# Covering a helical face of UspA with an antibody Fv

## The surface to be covered

The binder covers a mostly helical face of universal stress protein UspA from Paracoccaceae, a member of a family that helps bacteria endure stress. It is an antibody Fv, with one heavy (VH) and one light (VL) variable domain.

Target sequence (UspA): MYRKIVFPVDLTHIDQLARALQTAIDLALHYKAEICFLGVTGTAPSAIARTPHDYENKLAAFASEQGLAHGLTTSFKACLSHDPTIDTDKTLLAAIEELGGDLVVMQTHAPQALDYVWAGHGDTIAARSQASVFLVR

Starting binder (VH and VL): VH: QVQLVQSGAEVKKPGASVKVSCKASGYTLLVRDIHWVRQAPGQGLEYMGWILKLNDKTNYAQKFQGRVTMTRDTSISTVYMEVRRLRSDDTAVYYCATLDGLDDVWGQGTLVTVSS VL: DIVMTQSPSSLSASVGDRVTITCRASQNISNAFHWYQHEPGKAPKLLIYAADSLEGGVTSRFSGSGSGTDFTLTISTLQPEDFATYYCLQYNTNPFTFGGGTKVDIK

The predicted pose of the binder on its target:
């Protein structure tokens, strides 16, 4: 069945991702799968982190807390992107392949967060990835 | 702007119970686990446990297992922490917090005084 | 439970001094480690997350280092607002545990 779930996360907008996060955790518990939290950051300071290192540390802390809370094996991958509008699909597809993810659970849109980093990318991932894809509305 | 607002100070007698509330803003309770930490007078910070965002499961530090109950009411965005069979050494300021590293959110603290 | 041993338990220093506080974990906790500042009457304040990352809004006078079992908080130039008690926290393993605290007093 499923063994490794990839969850594209946007830490700036985590409050908008409750249903997707709930879904990923429920499926991981059901299948006894692990979850990898996949994030993307640029090199410039942002509201969430001053550097890529600080971003990676914040994503790791989030993933660790989820694992301890739910008795799940979790991991993280922080991807660096200089231009997320151009290479976000490539980044996500490459990361799913590299991680060996067999299920992707992601929020398709966040209407209250127009700069949600994964917005609208679910259709491309569903069409082009070999992994199963669960798009949460 | 995540905020945690706690109920006011309480004075209790030994053997009684106390229930402290912690009200969260926005969607915090849907995506964040809430932890409880206390500080007795002249003592350091002491971790008590947490209540999980999803299924109201709880993890208590061993010292508090059996005396502490944490519950949640998402309809009013509120977490409760109850200590039963109070003793004088339960006198402390009790804090709710998110300890997940995303942002630093603590309630303002609730002083519980246990005296005869 | 993981025991977090802070040193020193208290210190006296003057404004302008460099202050170093250490915390040792009883087992390897990688970098699952935070530093907090606590003033009486206020909630604790996160300074450093994941051992070495400065929390947003915290002055760069604070820095953290370490991994595994030995961790250090440094205040490069002590200011009047830095007189507080400092706590380490590990979140590698349930239950989370705090160190005993380090009280920094004015000389």
């Amino acid at each position: 069945m499923y063994r490794k779930i990839v969850f594209p996360v946007d830490l700036t907008h985590i409050d908008q991702l409750a249903r997707a996060l709930q879904t990923a955790i429920d499926l991981a518990l059901h299948y006894k799968a692990e979850i990898c939290f996949l994030g993307v950051t640029g090199t410039a300071p942002s509201a969430i982190a001053r550097t890529p290192h600080d971003y990676e540390n914040k994503l790791a802390a989030f993933a660790s807390e989820q694992g301890l809370a739910h008795g799940l094996t979790t991991s993280f991958k922080a991807c660096l992107s200089h231009d997320p509008t151009i290479d976000t699909d490539k980044t996500l597809l490459a990361a799913i392949e590299e991680l060996g993810g067999d299920l992707v659970v992601m929020q398709t849109h966040a209407p209250q967060a127009l700069d949600y980093v994964w917005a609208g990318h679910g259709d491309t991932i569903a069409a082009r990835s070999q992994a199963s894809v669960f798009l949460v509305r | 702007q995540v905020q945690l607002v706690q109920s006011g100070a309480e004075v209790k007698k030994p053997g009684a119970s106390v229930k402290v509330s912690c009200k969260a803003s926005g969607y915090t309770l849907l995506v964040r686990d809430i932890h409880w930490v206390r500080q007795a007078p002249g003592q350091g910070l002491e971790y008590m446990g947490w209540i999980l965002k999803l299924n109201d499961k709880t993890n208590y530090a061993q010292k508090f297992q059996g005396r502490v109950t944490m519950t949640r009411d998402t309809s009013i965005s509120t977490v409760y922490m109850e200590v039963r069979r109070l003793r004088s050494d339960d006198t402390a300021v009790y804090y709710c917090a998110t300890l997940d590293g995303l942002d630093d959110v603590w309630g303002q603290g609730t002083l519980v005084t246990v005296s005869s | 439970d993981i025991v977090m041993t802070q040193s020193p338990s208290s210190l006296s220093a003057s404004v302008g001094d460099r202050v170093t506080i250490t915390c040792r974990a009883s087992q390897n906790i990688s970098n699952a480690f935070h530093w907090y500042q606590h003033e009486p009457g206020k909630a604790p304040k996160l300074l450093i997350y994941a051992a070495d990352s400065l929390e947003g809004g915290v002055t760069s006078r604070f820095s953290g280092s370490g991994s595994g079992t030995d961790f250090t908080l440094t205040i490069s130039t002590l200011q009047p607002e830095d007189f507080a008690t400092y706590y380490c926290l590990q979140y590698n393993t349930n239950p989370f545990t705090f160190g005993g605290g380090t009280k920094v007093d004015i000389k």

Numbering runs sequentially along each chain shown, not by an antibody scheme. On the target, greasy residues (L11, I14, A18, L21, A61, F62, L68, A69) sit among acids (D15, D54, E65), the bases R50 and K58, and polar residues such as N57, Q22 and Q66. In the starting model, VH lay mainly over D15, A18, Q22, F62, E65, A69 and H70, and VL mainly over R50, H53, D54, N57, K58, A61 and L68.

Structures and outcomes alike were computed by a prediction model; no assay measured any binding.

Each step applied two mutations to the best design so far, called the parent. A variant became the new parent only if it was predicted to bind better.

## CDR-L2 and its neighbors

Step 1 combined VL A50Q in CDR-L2 with VL Y91N in CDR-L3. Together in the binder, they were predicted to weaken binding to the target by a wide margin, so the parent stayed. There, A50 had packed against N57 and Y91 against A61. The model found no dependable placement for the variant, so its new contacts cannot be read. Asparagine lacks tyrosine's aromatic ring, which may have cost contact with A61, but the two mutations were not separated.

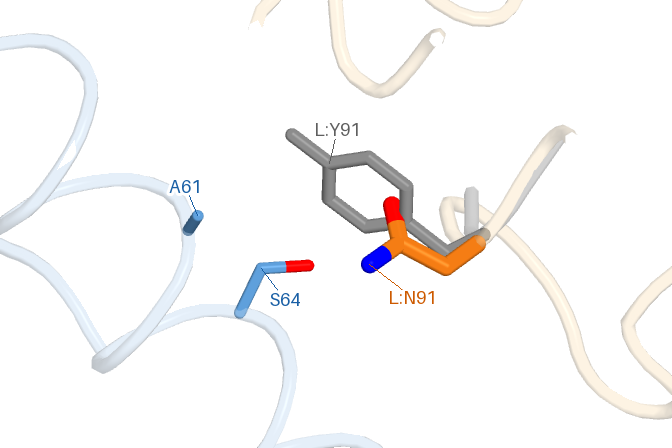
Close-up of VL Y91N laid onto the earlier design's pose, with the old side chain in gray, the new one in orange and target residues A61 and S64 in blue. The close-ups each come from a single predicted structure, whose polar contacts are dashed; the description keeps to bonds found in a majority of the models.

Step 2 made VL S53R and VL E55D, both in CDR-L2. Predicted binding to the target after this pair was much reduced, tentatively, and the parent was kept. S53 had hydrogen-bonded to D54 and N57, while E55 had formed a salt bridge with K58. Again the model settled on no trustworthy arrangement. Aspartate keeps the negative charge but is shorter than glutamate, so it may have reached K58 less well.

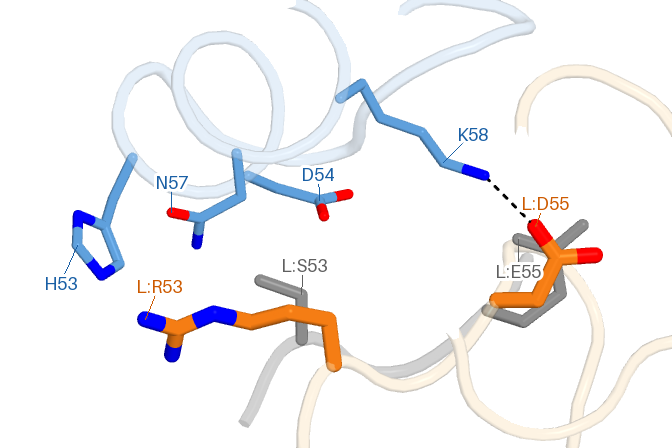
Close-up of VL S53R and VL E55D, with target residues H53, D54, N57 and K58.

Step 3 paired VH L102I in CDR-H3 with VL S53Y. With both in place, the target was predicted to be engaged far worse than by the parent, which remained. L102 had packed on L11 and F62 while its backbone hydrogen-bonded to K58; S53 had its bonds to D54 and N57. No reliable new contacts emerged. Isoleucine is as greasy as leucine, so lost greasiness is a poor explanation; the much bulkier Y53 may have fitted badly where a small serine had been.

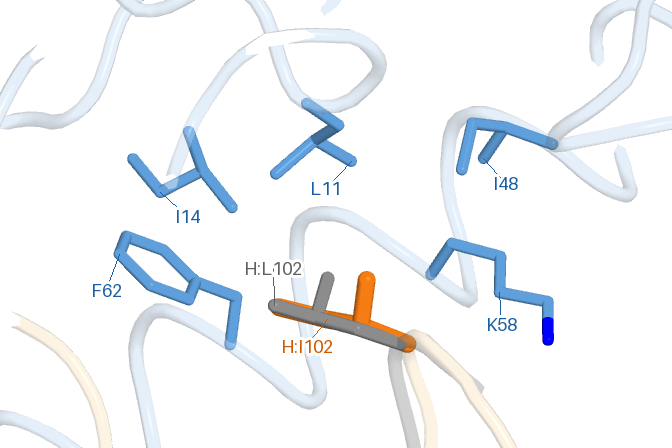
Close-up of VH L102I, with target residues L11, I14, I48, K58 and F62.

## CDR-H1 and CDR-L2 together

Step 4 introduced VH V31K in CDR-H1 and VL D52L in CDR-L2. With these mutations, the binder's predicted affinity for the target fell steeply, and the parent was retained. V31 had packed on D15 and A18, and D52 had hydrogen-bonded to H53 and N57. The variant's position on the target stayed unresolved. A leucine side chain cannot hydrogen-bond, so L52 probably gave up those links; K31, though opposite in charge to D15, did not visibly compensate.

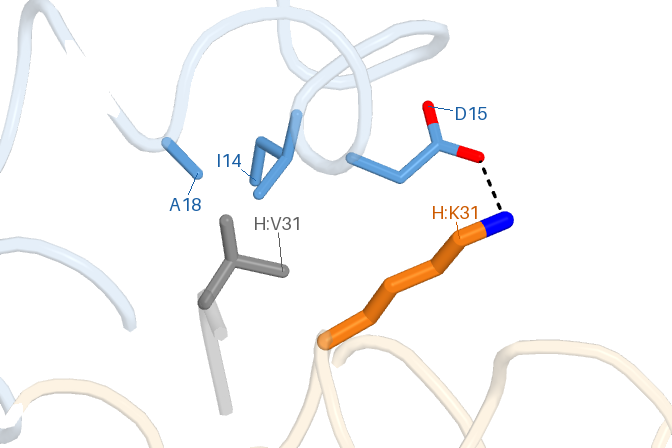
Close-up of VH V31K, with target residues I14, D15 and A18.

Step 5 changed the same two positions, to VH V31D and VL D52I. Were the binder to take on this pair, the expected result would be a large loss of binding, so the parent carried on. The modelled binder moved to a different placement, where D31 only grazed M1 and R3 and I52 held nothing steadily. Isoleucine, like leucine, has no side-chain group to hydrogen-bond with H53 or N57, which may have contributed.

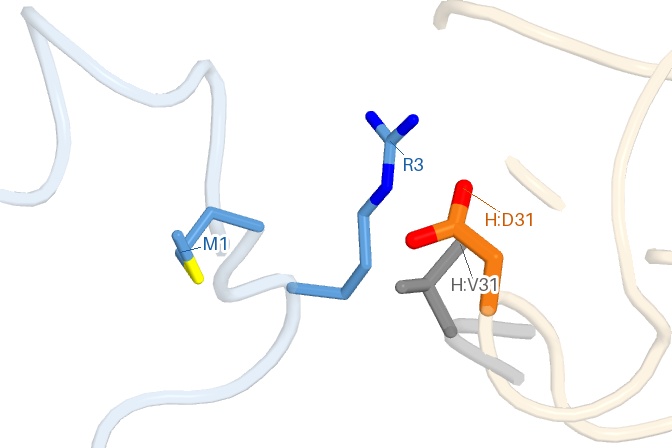
Close-up of VH V31D, with the old binder laid onto the new pose and target residues M1 and R3.

## CDR-H3, CDR-L3 and the E65 region

Step 6 joined VH D100N in CDR-H3 to VL F96Y in CDR-L3. In the binder, the two were predicted to strengthen binding to the target, and this variant became the new parent. The direct contacts hardly changed: N100 packed on E65 as D100 had, and Y96 packed on L68 as F96 had. Elsewhere, VH H35 gained a hydrogen bond to E65. Removing D100's negative charge beside the negative E65 probably eased repulsion, though the contribution of F96Y was not isolated.

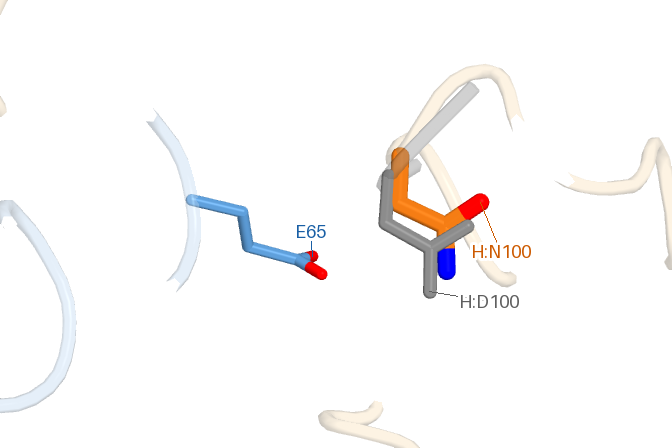
Close-up of VH D100N, with target residue E65.

Step 7 altered CDR-H1 through VH Y27I and VH R32L. Predicted binding to the target after these mutations was reduced, tentatively, and the parent was kept. R32 had formed a salt bridge with D15; L32 packed on F62 instead. Position 27 made only slight contact with D15 before and after. VH H35 also lost its hydrogen bond to E65, and VH K53 its bond to Q66. Leucine carries no charge to pair with D15, a likely part of the cost.

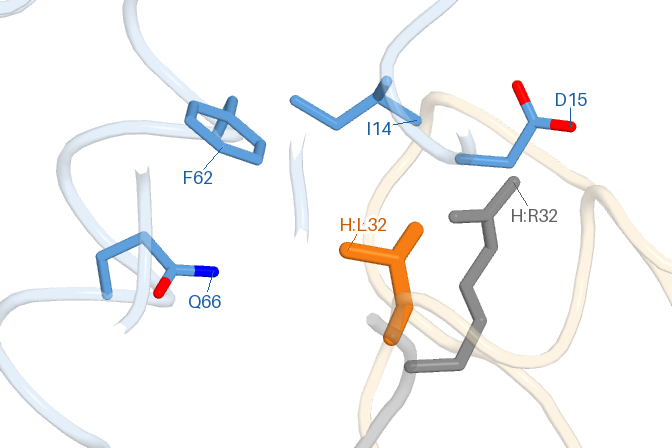
Close-up of VH R32L, with target residues I14, D15, F62 and Q66.

Step 8 brought in VH N100Q and VL S53N. With this pair in place, the target was predicted to be engaged far worse than by the parent, which stayed. N100 had packed on E65, whereas Q100 merely brushed E65 and Q66. N53 kept a hydrogen bond to N57 but lost its contacts with D54. VH H35 and W50 also let go of E65. Glutamine has the same amide group as asparagine on a longer chain, so the added length may have disturbed the fit.

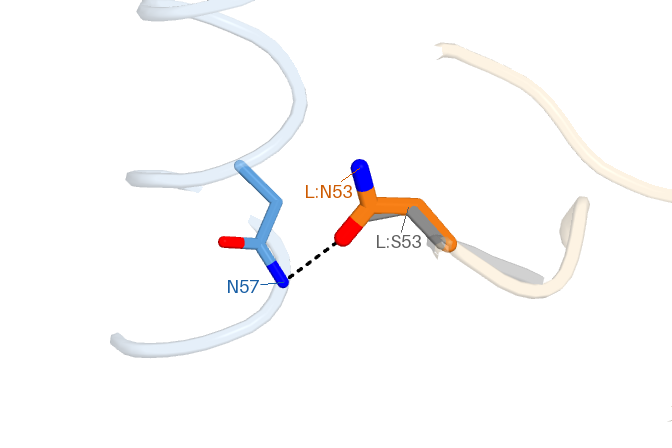
Close-up of VL S53N, with the old binder laid onto the new pose and target residue N57.

## The CDR-H2 edge

Step 9 combined VH L54R in CDR-H2 with VL N94Q in CDR-L3. With these mutations, the binder's predicted affinity stayed about where it was, and the parent was retained. L54 had packed on Q22, I25 and H70; R54 formed a salt bridge with D26 and packed on L29 and H70. Q94 preserved N94's side-chain hydrogen bond to the backbone of L68. The new charge pairing may have offset the lost greasy contact with I25.

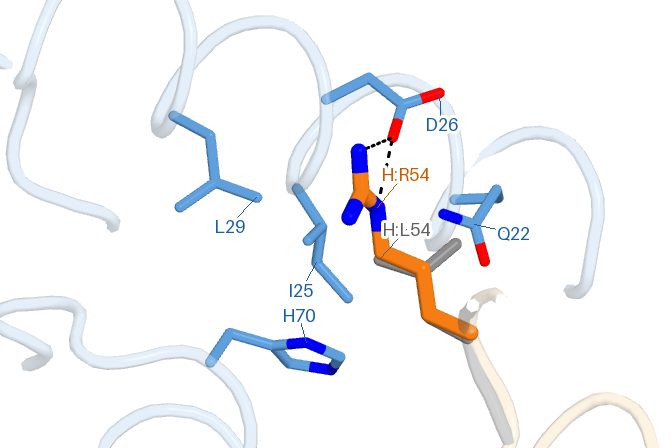
Close-up of VH L54R, with target residues Q22, I25, D26, L29 and H70.

Step 10 made VH L54W and VL S53T. Were the binder to carry both, the expected result would be a large loss of binding, so the parent remained. W54 kept the contacts with Q22, I25 and H70 and added L21. T53 still packed on D54 and hydrogen-bonded to N57, but lost the hydrogen bond to D54. Meanwhile VH H35 and W50 lost contacts with E65, and VL N31 its bond to N57. These losses agree with the direction, but do not clearly explain so large a drop.

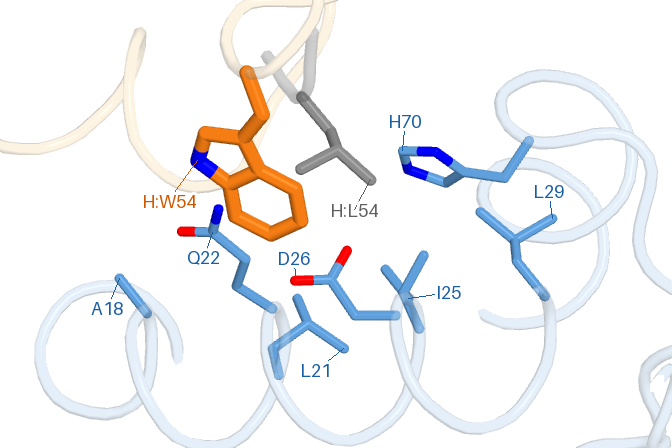
Close-up of VH L54W, with target residues A18, L21, Q22, I25, D26, L29 and H70.

## Framework Y49 and the central contacts

Step 11 paired VL Y49W, a framework mutation, with VL Y96A in CDR-L3. In the binder, they were predicted to weaken binding to the target severely, and the parent was kept. Y49 had hydrogen-bonded to the backbone of D54 and packed on N57 and K58; Y96 had packed on L68. The model gave no firm position for the variant. Alanine offers far less surface than tyrosine, so contact with L68 probably shrank.

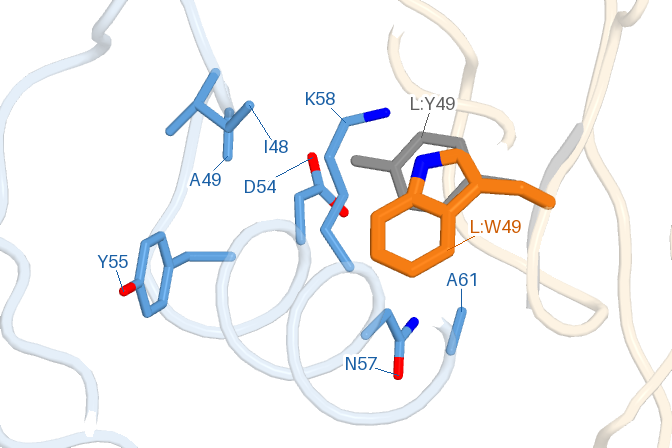
Close-up of VL Y49W laid onto the earlier design's pose, with target residues I48, A49, D54, Y55, N57, K58 and A61.

Step 12 introduced VH L52V in CDR-H2 and VH D103V in CDR-H3. Predicted binding to the target after the pair was about unchanged, tentatively, and the parent stayed. V52 packed on A69 just as L52 had, and position 103 held no lasting contact either way. Valine is greasy like leucine, which may be why A69 tolerated it. VH H35, K53 and N100 lost contacts with E65 or Q66, however, and the contacts do not show what balanced this.

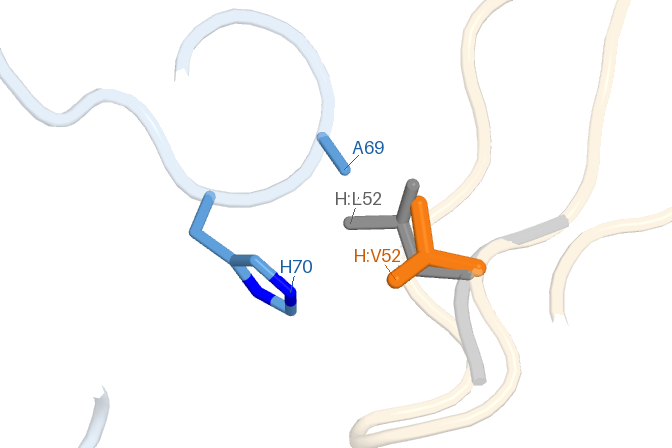
Close-up of VH L52V, with target residues A69 and H70.

Step 13 combined VL Y49N with VL Y91R. With both in place, the target was predicted to be engaged worse than by the parent, which was retained. N49 only skimmed N57, K58 and A61, and R91 had similarly weak contact with A61, S64, E65 and L68. VL N94 also lost its hydrogen bond to the backbone of L68. Both mutations removed an aromatic ring, a plausible reason for the thinner packing.

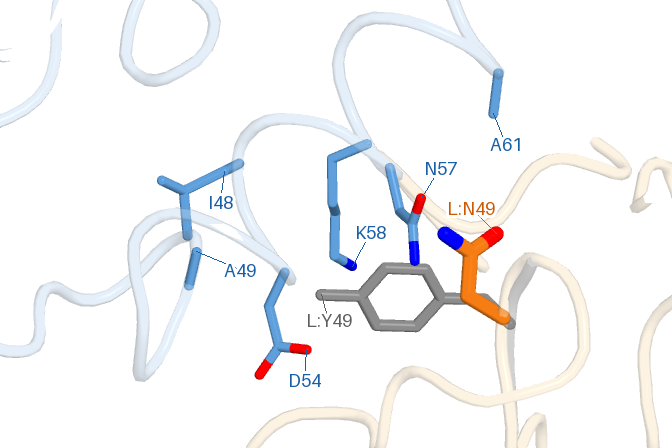
Close-up of VL Y49N, with target residues I48, A49, D54, N57, K58 and A61.

## CDR-H1 against the helices

Step 14 joined VH R32L to VH L102T in CDR-H3. With these mutations, the binder's predicted affinity fell sharply, and the parent was kept. R32 had its salt bridge with D15, and L102 its packing on L11 and F62. The modelled variant had no settled arrangement to examine. Threonine is more polar than leucine, so it probably suited greasy L11 and F62 less well, but R32L may have contributed too.

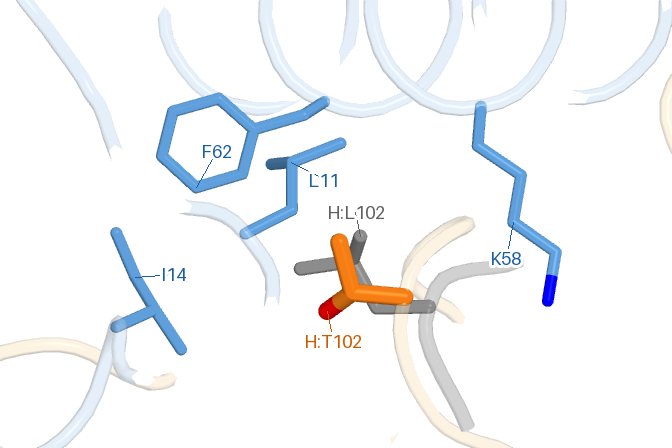
Close-up of VH L102T, with target residues L11, I14, K58 and F62.

Step 15 made VH D33P in CDR-H1 and VL N92Y in CDR-L3. Were the binder to adopt both, the expected result would be an improvement in binding, and the variant became the new parent. D33 had placed a negative charge near E65; P33 packed on E65 and A69. Y92 touched L68 only lightly, as N92 had. VH V31 moved from D15 to L21 and gained a backbone hydrogen bond to Q66, although VH H35 and W50 lost contacts with E65. Removing a like charge beside E65 is the likeliest benefit, with any share from N92Y unknown.

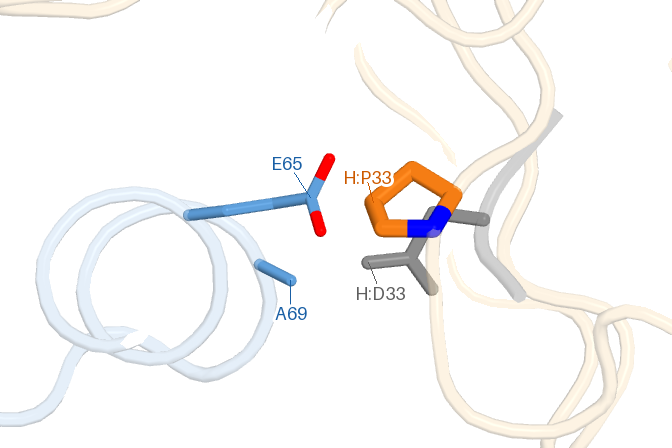
Close-up of VH D33P, with target residues E65 and A69.

## The resulting design

The last parent is the overall best, predicted to bind better than the starting design. It carries VH D33P and D100N and VL N92Y and F96Y.

Best binder (VH and VL): VH: QVQLVQSGAEVKKPGASVKVSCKASGYTLLVRPIHWVRQAPGQGLEYMGWILKLNDKTNYAQKFQGRVTMTRDTSISTVYMEVRRLRSDDTAVYYCATLNGLDDVWGQGTLVTVSS VL: DIVMTQSPSSLSASVGDRVTITCRASQNISNAFHWYQHEPGKAPKLLIYAADSLEGGVTSRFSGSGSGTDFTLTISTLQPEDFATYYCLQYYTNPYTFGGGTKVDIK

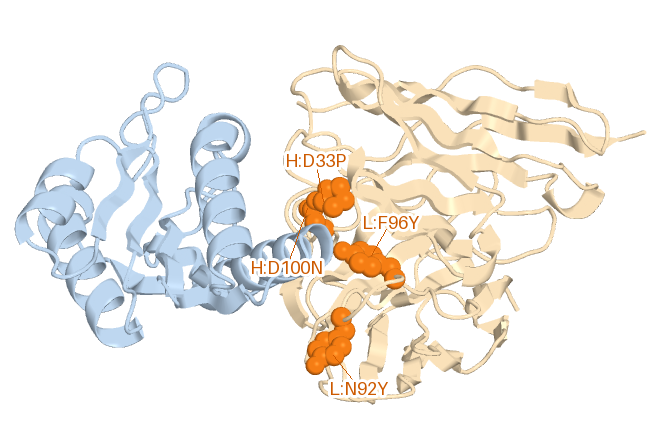
The whole final complex, with the target in pale blue, the binder in pale orange and the side chains that differ from the start as orange spheres.

## What this target wants from a binder

Around E65, the predictions favor binder residues without a negative charge. Both improvements removed an aspartate there, at VH 33 and VH 100, each alongside another mutation. Uncharged was not enough by itself, since N100Q came with a large predicted loss.

Against L11 and F62, they favor keeping leucine at VH 102; both replacements accompanied large losses. VH V31 is best left small and greasy, as neither charge served there. VH R32 also seems worth keeping. VH 52 accepted valine, and VH 54 accepted arginine but not, in its one pairing, tryptophan.

On the VL side, the predictions favor aromatic rings at Y49, Y91 and Y96, although tryptophan at 49 fared badly beside Y96A. Near H53, D54, N57 and K58, they favor D52, S53 and E55 as they stand. All four replacements of S53 were larger than serine, and all came with large losses, but always with a second mutation, so the case for a small residue there is suggestive rather than settled.